User: The target is a PepSY domain-containing protein from Hyphomicrobiales: MIRSITASAIFASTALFAGAAFADGRPPTAEETTAVTAALTKAGFSKWGKVEFEDGKWEVDDAIGADGKKYDVDLSATDMSVIKQKIDND

The starting nanobody, numbered sequentially, is: EVQLVESGGGLVQPGGSLRLSCAASGFDFELAIMSWVRQAPGKGLEWIGRIGVAGTAYYNPSLQSLVTISRDNSKNTLYLQMNSLRAEDTATYYCARLSYATRELDYWGQGTTVTVSS

Here is the predicted structure of the unmutated complex.
């Protein structure tokens, strides 16, 4: 069951109106950063570089895995689940 | 499949308190922003508030003194505590998940009905 209510009146109290919600290559808001941080930490990454919303997903550069290797990581646009990770070959 | 199931509704006296629960499954609850919304009979939807991943809650200012939103990630459960209930708080109460893609509520529970009456 899906019922849509725009969260913009309350969820966007300050952060959502600072930038475009669906623009390719945009940085996360503070609340989105908290969620991305939680998702990456849960997935076992200790550090990462740039995070941006692009091509309908969250793109994370240079995430350092538990193995010490660097990964490019994609997170789901709807629930922050890891949908792709690829070793960064520089 | 995403499922949200509200419970805890029922008949309560004016001035009373009630805690509603929302059991979540089919997604990683601890990574979700969750919301409560209500609909009084014959009225439109009224947003109550949301709670973020870090546990910070934001409320409709007109309801802030009456409600507290909390979450228990170990039980995949969202809560709504309501106090000092009045007849005007009679409504169906829904929990819903926020989509990070659209910033809209994308999945809703079936609702639980609260009736505040003598």
């Amino acid at each position: 069951m899906i019922r849509s209510i725009t969260a913009s009146a309350i969820f966007a109290s300050t952060a959502l109106f600072a930038g475009a919600a669906f623009a390719d290559g945009r940085p996360p808001t503070a609340e989105e950063t908290t969620a991305v941080t939680a998702a990456l930490t849960k997935a076992g990454f200790s550090k990462w570089g740039k995070v941006e919303f692009e091509d309908g997903k969250w793109e994370v550069d240079d995430a350092i895995g538990a193995d010490g290797k660097k990964y490019d990581v994609d997170l789901s646009a709807t629930d922050m689940s890891v949908i792709k990770q690829k070793i960064d070959n520089d | 499949e995403v499922q949200l199931v509200e419970s805890g509704g029922g008949l309560v006296q004016p001035g009373g308190s009630l805690r509603l629960s929302c059991a979540a499954s089919g997604f990683d609850f601890e990574l979700a922003i969750m919301s409560w919304v209500r609909q009084a009979p014959g009225k439109g939807l009224e947003w109550i508030g949301r709670i973020g991943v870090a546990g910070t809650a934001y409320y409709n200012p007109s309801l802030q003194s009456l409600v507290t939103i909390s979450r228990d990630n170990s039980k995949n459960t969202l809560y709504l505590q309501m106090n000092s209930l009045r007849a005007e708080d009679t409504a169906t109460y829904y929990c819903a998940r926020l989509s990070y893609a659209t910033r809209e509520l994308d999945y809703w529970g079936q609702g639980t009905t609260v009736t505040v009456s003598s």

Model: Every structure and outcome here comes from computation, not measurement.

User: What do R97D and S99V do in the binder's CDR3?

Model: Predicted affinity falls sharply. Originally R97 grazes target T78 and D79, and S99 grazes target A77 and T78; the new design cannot be placed reliably. An aspartate near D79 might be repelled, but neither substitution is isolated.

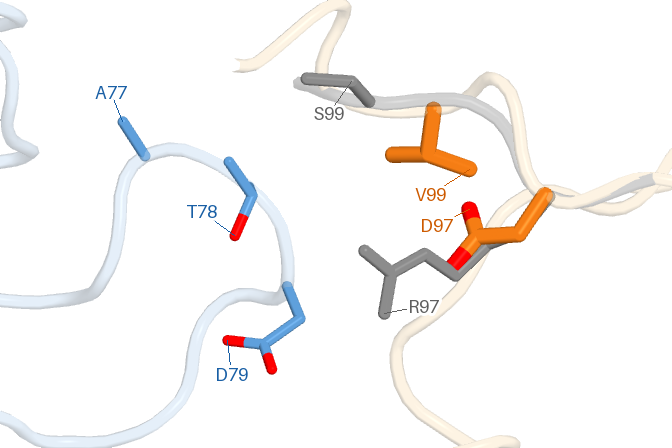
R97D and S99V on the earlier pose near target A77, T78 and D79, with old side chains gray, new ones orange and target residues blue. Throughout, dashed lines are the polar contacts of just the one model drawn; the text counts only contacts that most of the models share.

User: What about R103S and D106A in that loop?

Model: This design is predicted to bind worse, and its pose is uncertain. R103 lies against target L16 and forms a salt bridge with target E32, despite the target's positive R26 nearby. D106 only brushes the target. Losing the bridge may outweigh relieving the repulsion.

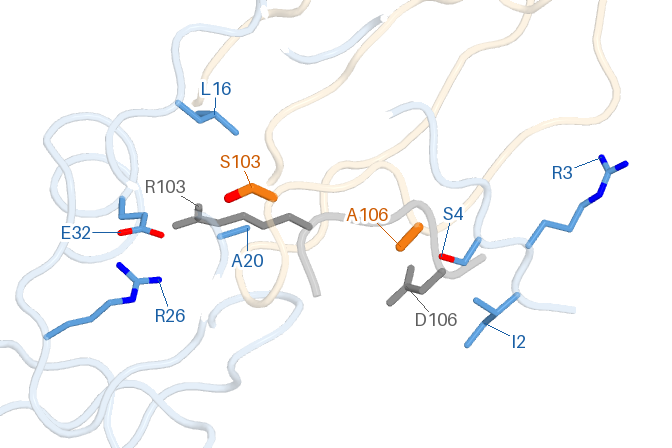
R103S and D106A with target I2, R3, L16, R26 and E32.

User: And T102W with D106S, also in CDR3?

Model: The calculation disfavors them. T102 has no lasting contact, and D106 merely skims target I2, R3 and T78. With no dependable pose for the variant, the contacts do not explain the loss.

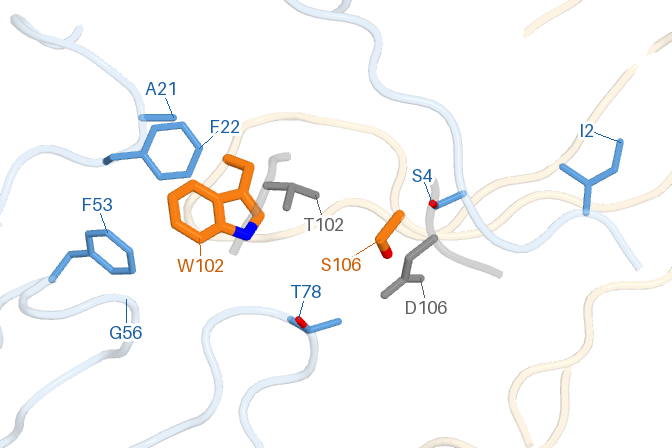
T102W and D106S with target I2, F22, F53 and T78.

User: How does A54Q in CDR2 fare with D106L?

Model: The modelled interaction gets much weaker, leaving no clear binding arrangement. A54 just reaches target T34, and D106 is similarly peripheral. The substitutions add bulk and remove a charge, but such faint contacts leave the cause open.

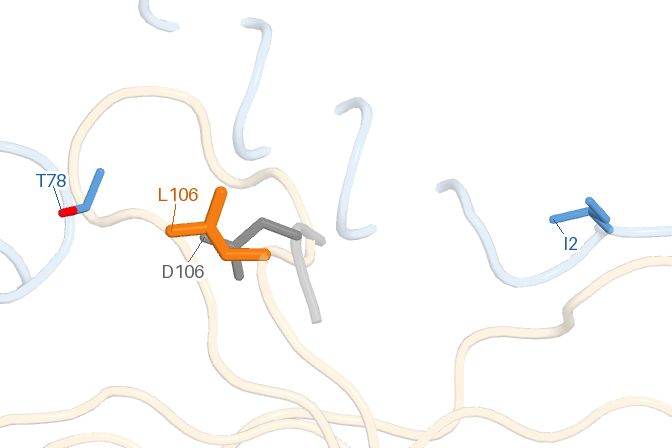
D106L with target I2 and T78.

User: What happens with G52P in CDR2 and S99Y?

Model: Predicted affinity decreases greatly, and the binder's placement becomes doubtful. G52 sits at the edge of target E31, and S99 beside target A77 and T78. Proline restricts the backbone and tyrosine needs far more room, so either could distort its loop.

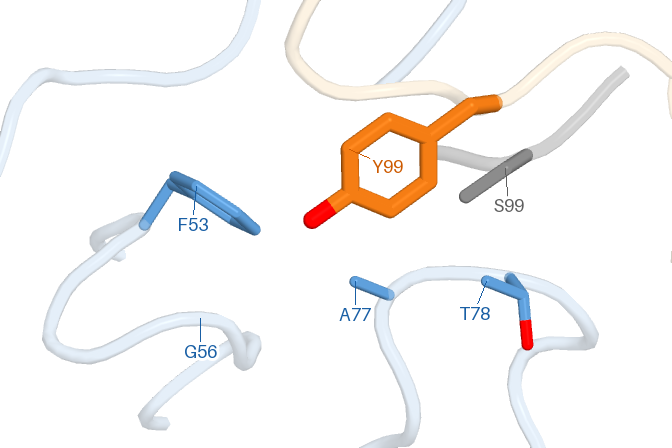
S99Y with target F53, G56, A77 and T78.

User: And A101R with R103M in CDR3?

Model: Predicted affinity falls. In the incumbent, still the starting design, A101 rests against target A77, their backbones hydrogen bonded, while R103 pairs with target E32. Methionine cannot keep that salt bridge, and arginine might disturb the backbone bond, though no trustworthy pose confirms this.

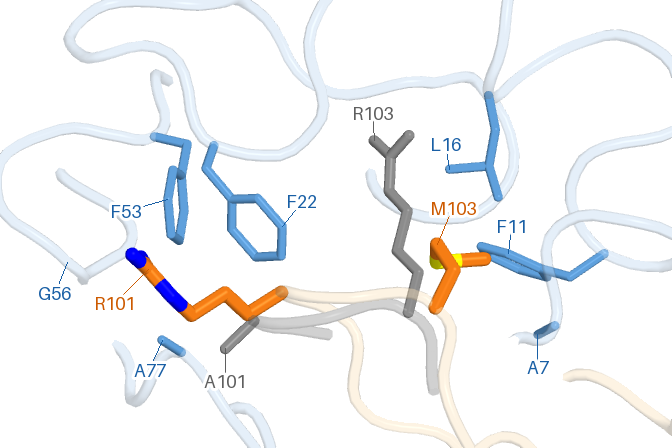
A101R and R103M on the earlier pose, with target L16, F22, F53 and A77.

User: What about D28W in CDR1 with A54Q?

Model: The pair is strongly disfavored by the calculation, with no settled pose. D28 forms a salt bridge with target K42, which tryptophan cannot replace. However, both designs containing A54Q fare badly, so it may contribute too.

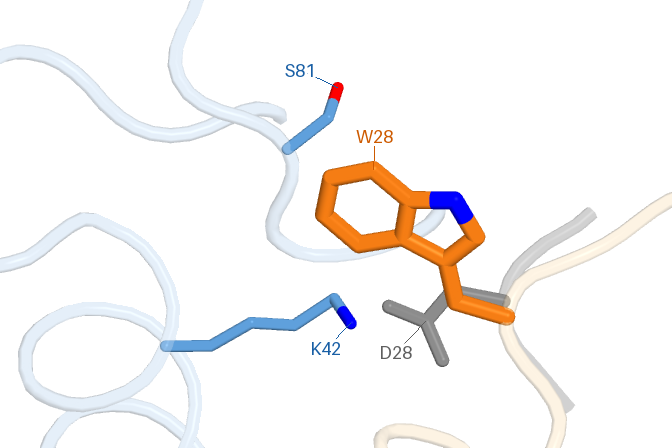
D28W with target K42 and S81.

User: What do L98F and Y100F do in CDR3?

Model: Predicted affinity rises sharply, making this the incumbent. F98, like the leucine, only grazes target T78. Y100 lies against target A35, D79 and M80; F100 keeps A35 and M80, trades D79 for target E32 and A77, and adds a backbone hydrogen bond with A77. Binder A101 also gains contact with T78. CDR3 seems to sit more snugly against this target loop, though neither substitution can take sole credit.

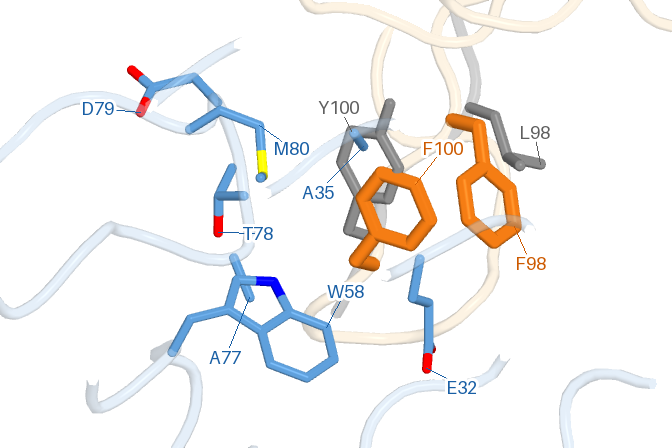
L98F and Y100F with target E32, A35, A77, T78, D79 and M80.

User: From there, what about F100T and A101K?

Model: Predicted affinity is essentially unchanged, so the incumbent stays. In a shifted pose, T100 loses the ring's contact with target A35, keeps E32, M80 and the A77 backbone bond, and adds hydrogen bonds to target R26, W58 and A77. K101 retains alanine's contacts and reaches target F53. The new polar bonds may offset the lost ring.

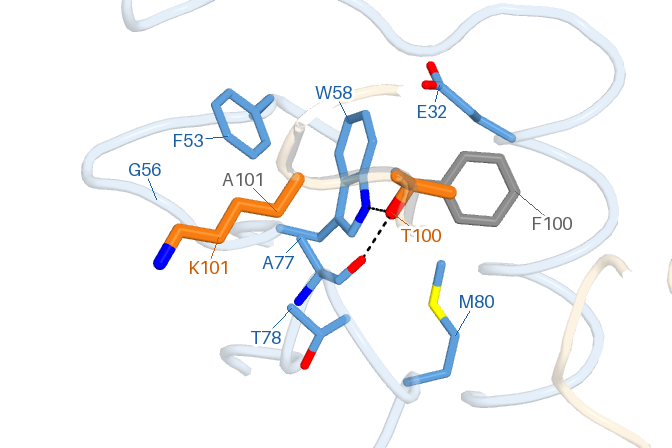
F100T and A101K with target E32, F53, W58 and A77, the old binder overlaid on the new pose.

User: How about R50K in CDR2 with F100P?

Model: This design is predicted to bind far worse and has no reliable placement. R50 forms a salt bridge with target E31, which lysine could in principle preserve. Proline lacks both F100's aromatic ring and its backbone NH, so it plausibly disrupts the packing and hydrogen bonding at target A77.

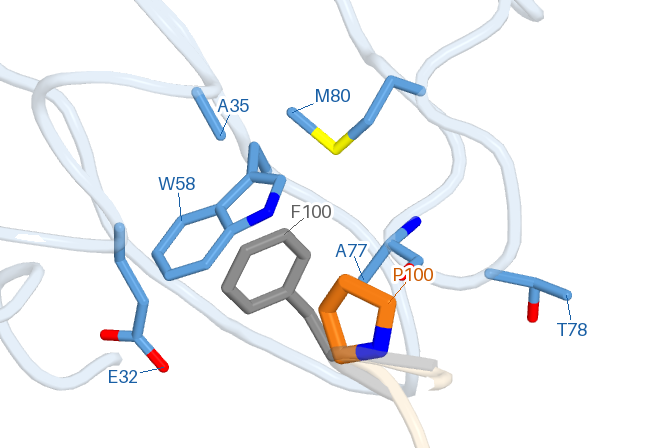
F100P on the earlier pose, with target E32, A35, A77 and M80.

User: And R103Y with D106L?

Model: The modelled interaction gets weaker. The pose moves, and Y103 touches target F17 and hydrogen bonds to target E32, whereas R103 sits near the like charge of target R26. L106 brushes target T78, as the aspartate does, plus R3 and S4. These seemingly harmless changes do not account for the decline.

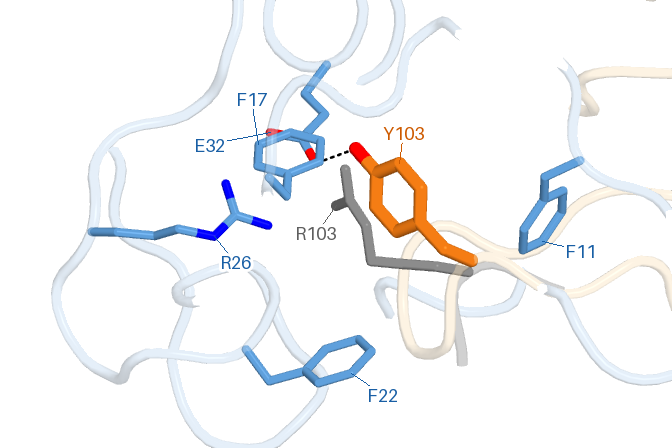
R103Y with target F17, R26 and E32, the old binder overlaid on the new pose.

User: What about A32F in CDR1 with S99N?

Model: Predicted affinity increases, and both substitutions carry forward. A32 has no stable contact, but F32 reaches target D79, while N99 rests against target T78, which serine only skims. Binder V53 gains target T34, and binder A101 loses T78. The larger side chains probably fill space along the target loop.

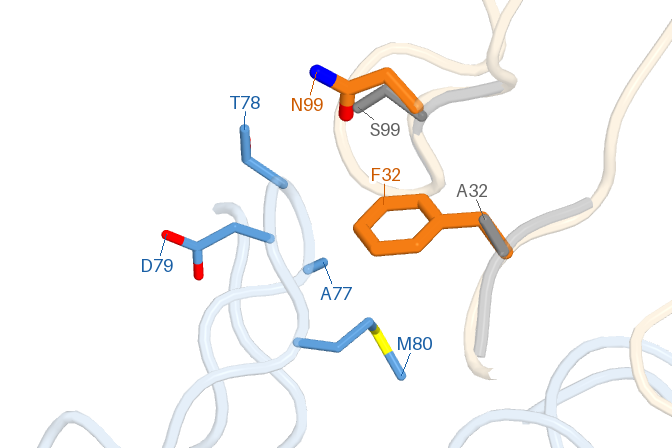
A32F and S99N with target A77 through M80, the old binder overlaid on the new pose.

User: What happens with F100Y and E104Q in CDR3?

Model: The calculation favors this design, which becomes the incumbent. The pose shifts, and the restored Y100 gives up target E32 but keeps A35, A77, M80 and the backbone bond. Q104 lies against target T14, whereas E104 hardly reaches target S4, and binder F32 gains target T78. Removing a negative charge may suit this acidic target, but that effect is not isolated.

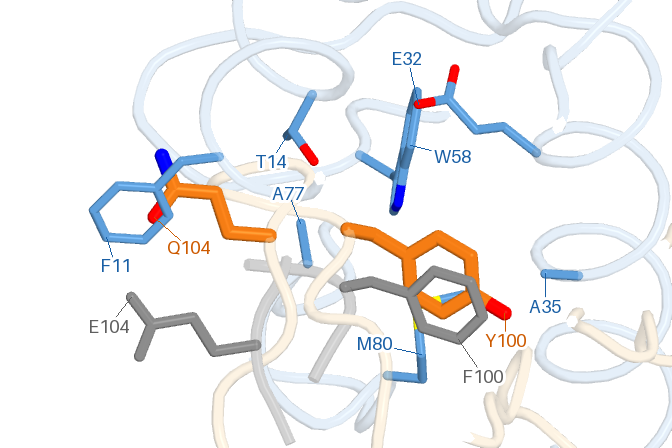
F100Y and E104Q with target T14, E32, A35, A77 and M80.

User: And E30Y in CDR1 with Y100R?

Model: Predicted affinity falls steeply, and no convincing pose emerges. E30Y removes a salt bridge with target K42, while Y100R puts a charge where the ring meets the target's nonpolar A35, A77 and M80. Either could be costly.

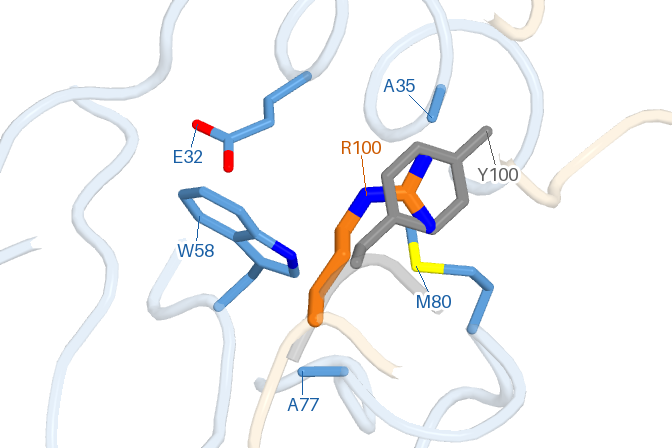
Y100R with target E32, A35, W58, A77 and M80.

User: What do D28L and R50K do?

Model: The design is predicted to bind worse. K50 keeps arginine's salt bridge with target E31, whereas L28 touches target K42 without aspartate's charge pairing. That lost bridge is the likelier cause, although R50K is never tested alone.

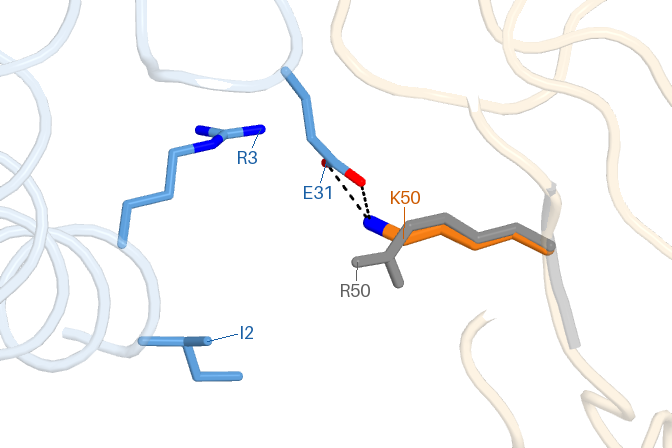
R50K with target I2, R3 and E31.

User: How about R50I and Y59H in CDR2?

Model: Predicted affinity decreases. I50 meets target L16 instead of bridging to target E31, and neither residue at binder position 59 makes a steady contact. As the pose moves, binder I33 also loses E31. Binder W47, Y58 and Q104 gain contacts with target F11, E31 and S4 respectively, apparently too little to compensate.

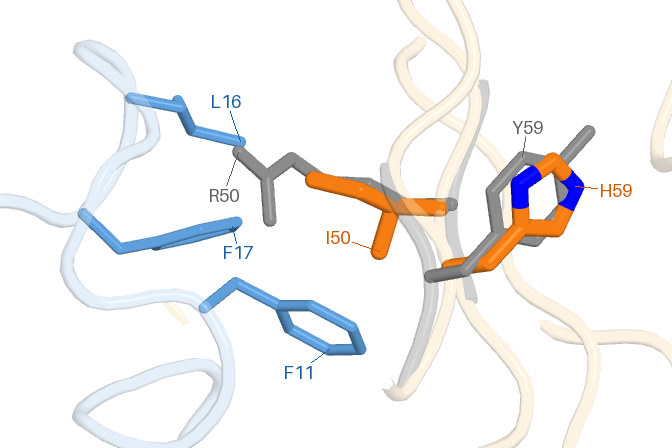
R50I and Y59H with target F11, L16 and F17, the old binder overlaid on the new pose.

User: Which design is best overall?

Model: The one carrying A32F, L98F, S99N and E104Q, predicted to bind far better than the start: EVQLVESGGGLVQPGGSLRLSCAASGFDFELFIMSWVRQAPGKGLEWIGRIGVAGTAYYNPSLQSLVTISRDNSKNTLYLQMNSLRAEDTATYYCARFNYATRQLDYWGQGTTVTVSS

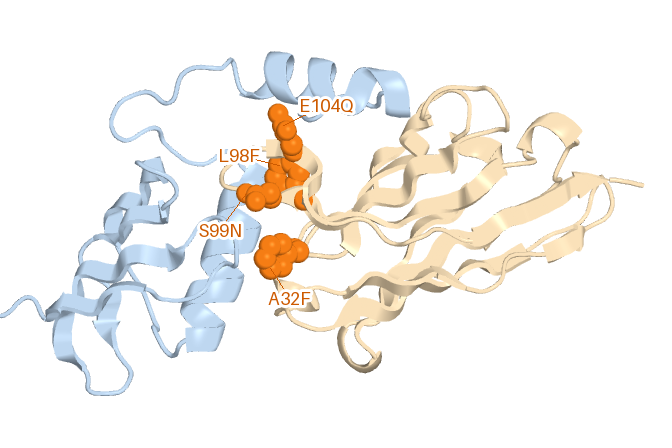
The final complex, with the target pale blue, the binder pale orange and substituted side chains as orange spheres.

User: What does this target want from a binder?

Model: The predictions favor close packing along the target's A77 to M80 loop and the neighboring helix. Binder positions 100 and 101 hydrogen bond to A77's backbone. Tyrosine or phenylalanine suits position 100, though threonine is tolerated alongside K101. Binder F32 and N99 cover the loop, nonpolar L31 and V53 meet the helix, and F98 and neutral Q104 belong to favored pairs.

Around that core, the predictions favor complementary charges: acidic binder residues 28 and 30 for target K42, and arginines at 50 and 103 for target E31 and E32. They disfavor designs that remove those charges, put proline at 52 or 100, or put arginine at 100. Designs with R97D, A54Q, valine or tyrosine at 99, or a replaced D106 also lose predicted affinity, though paired substitutions leave each individual preference an inference.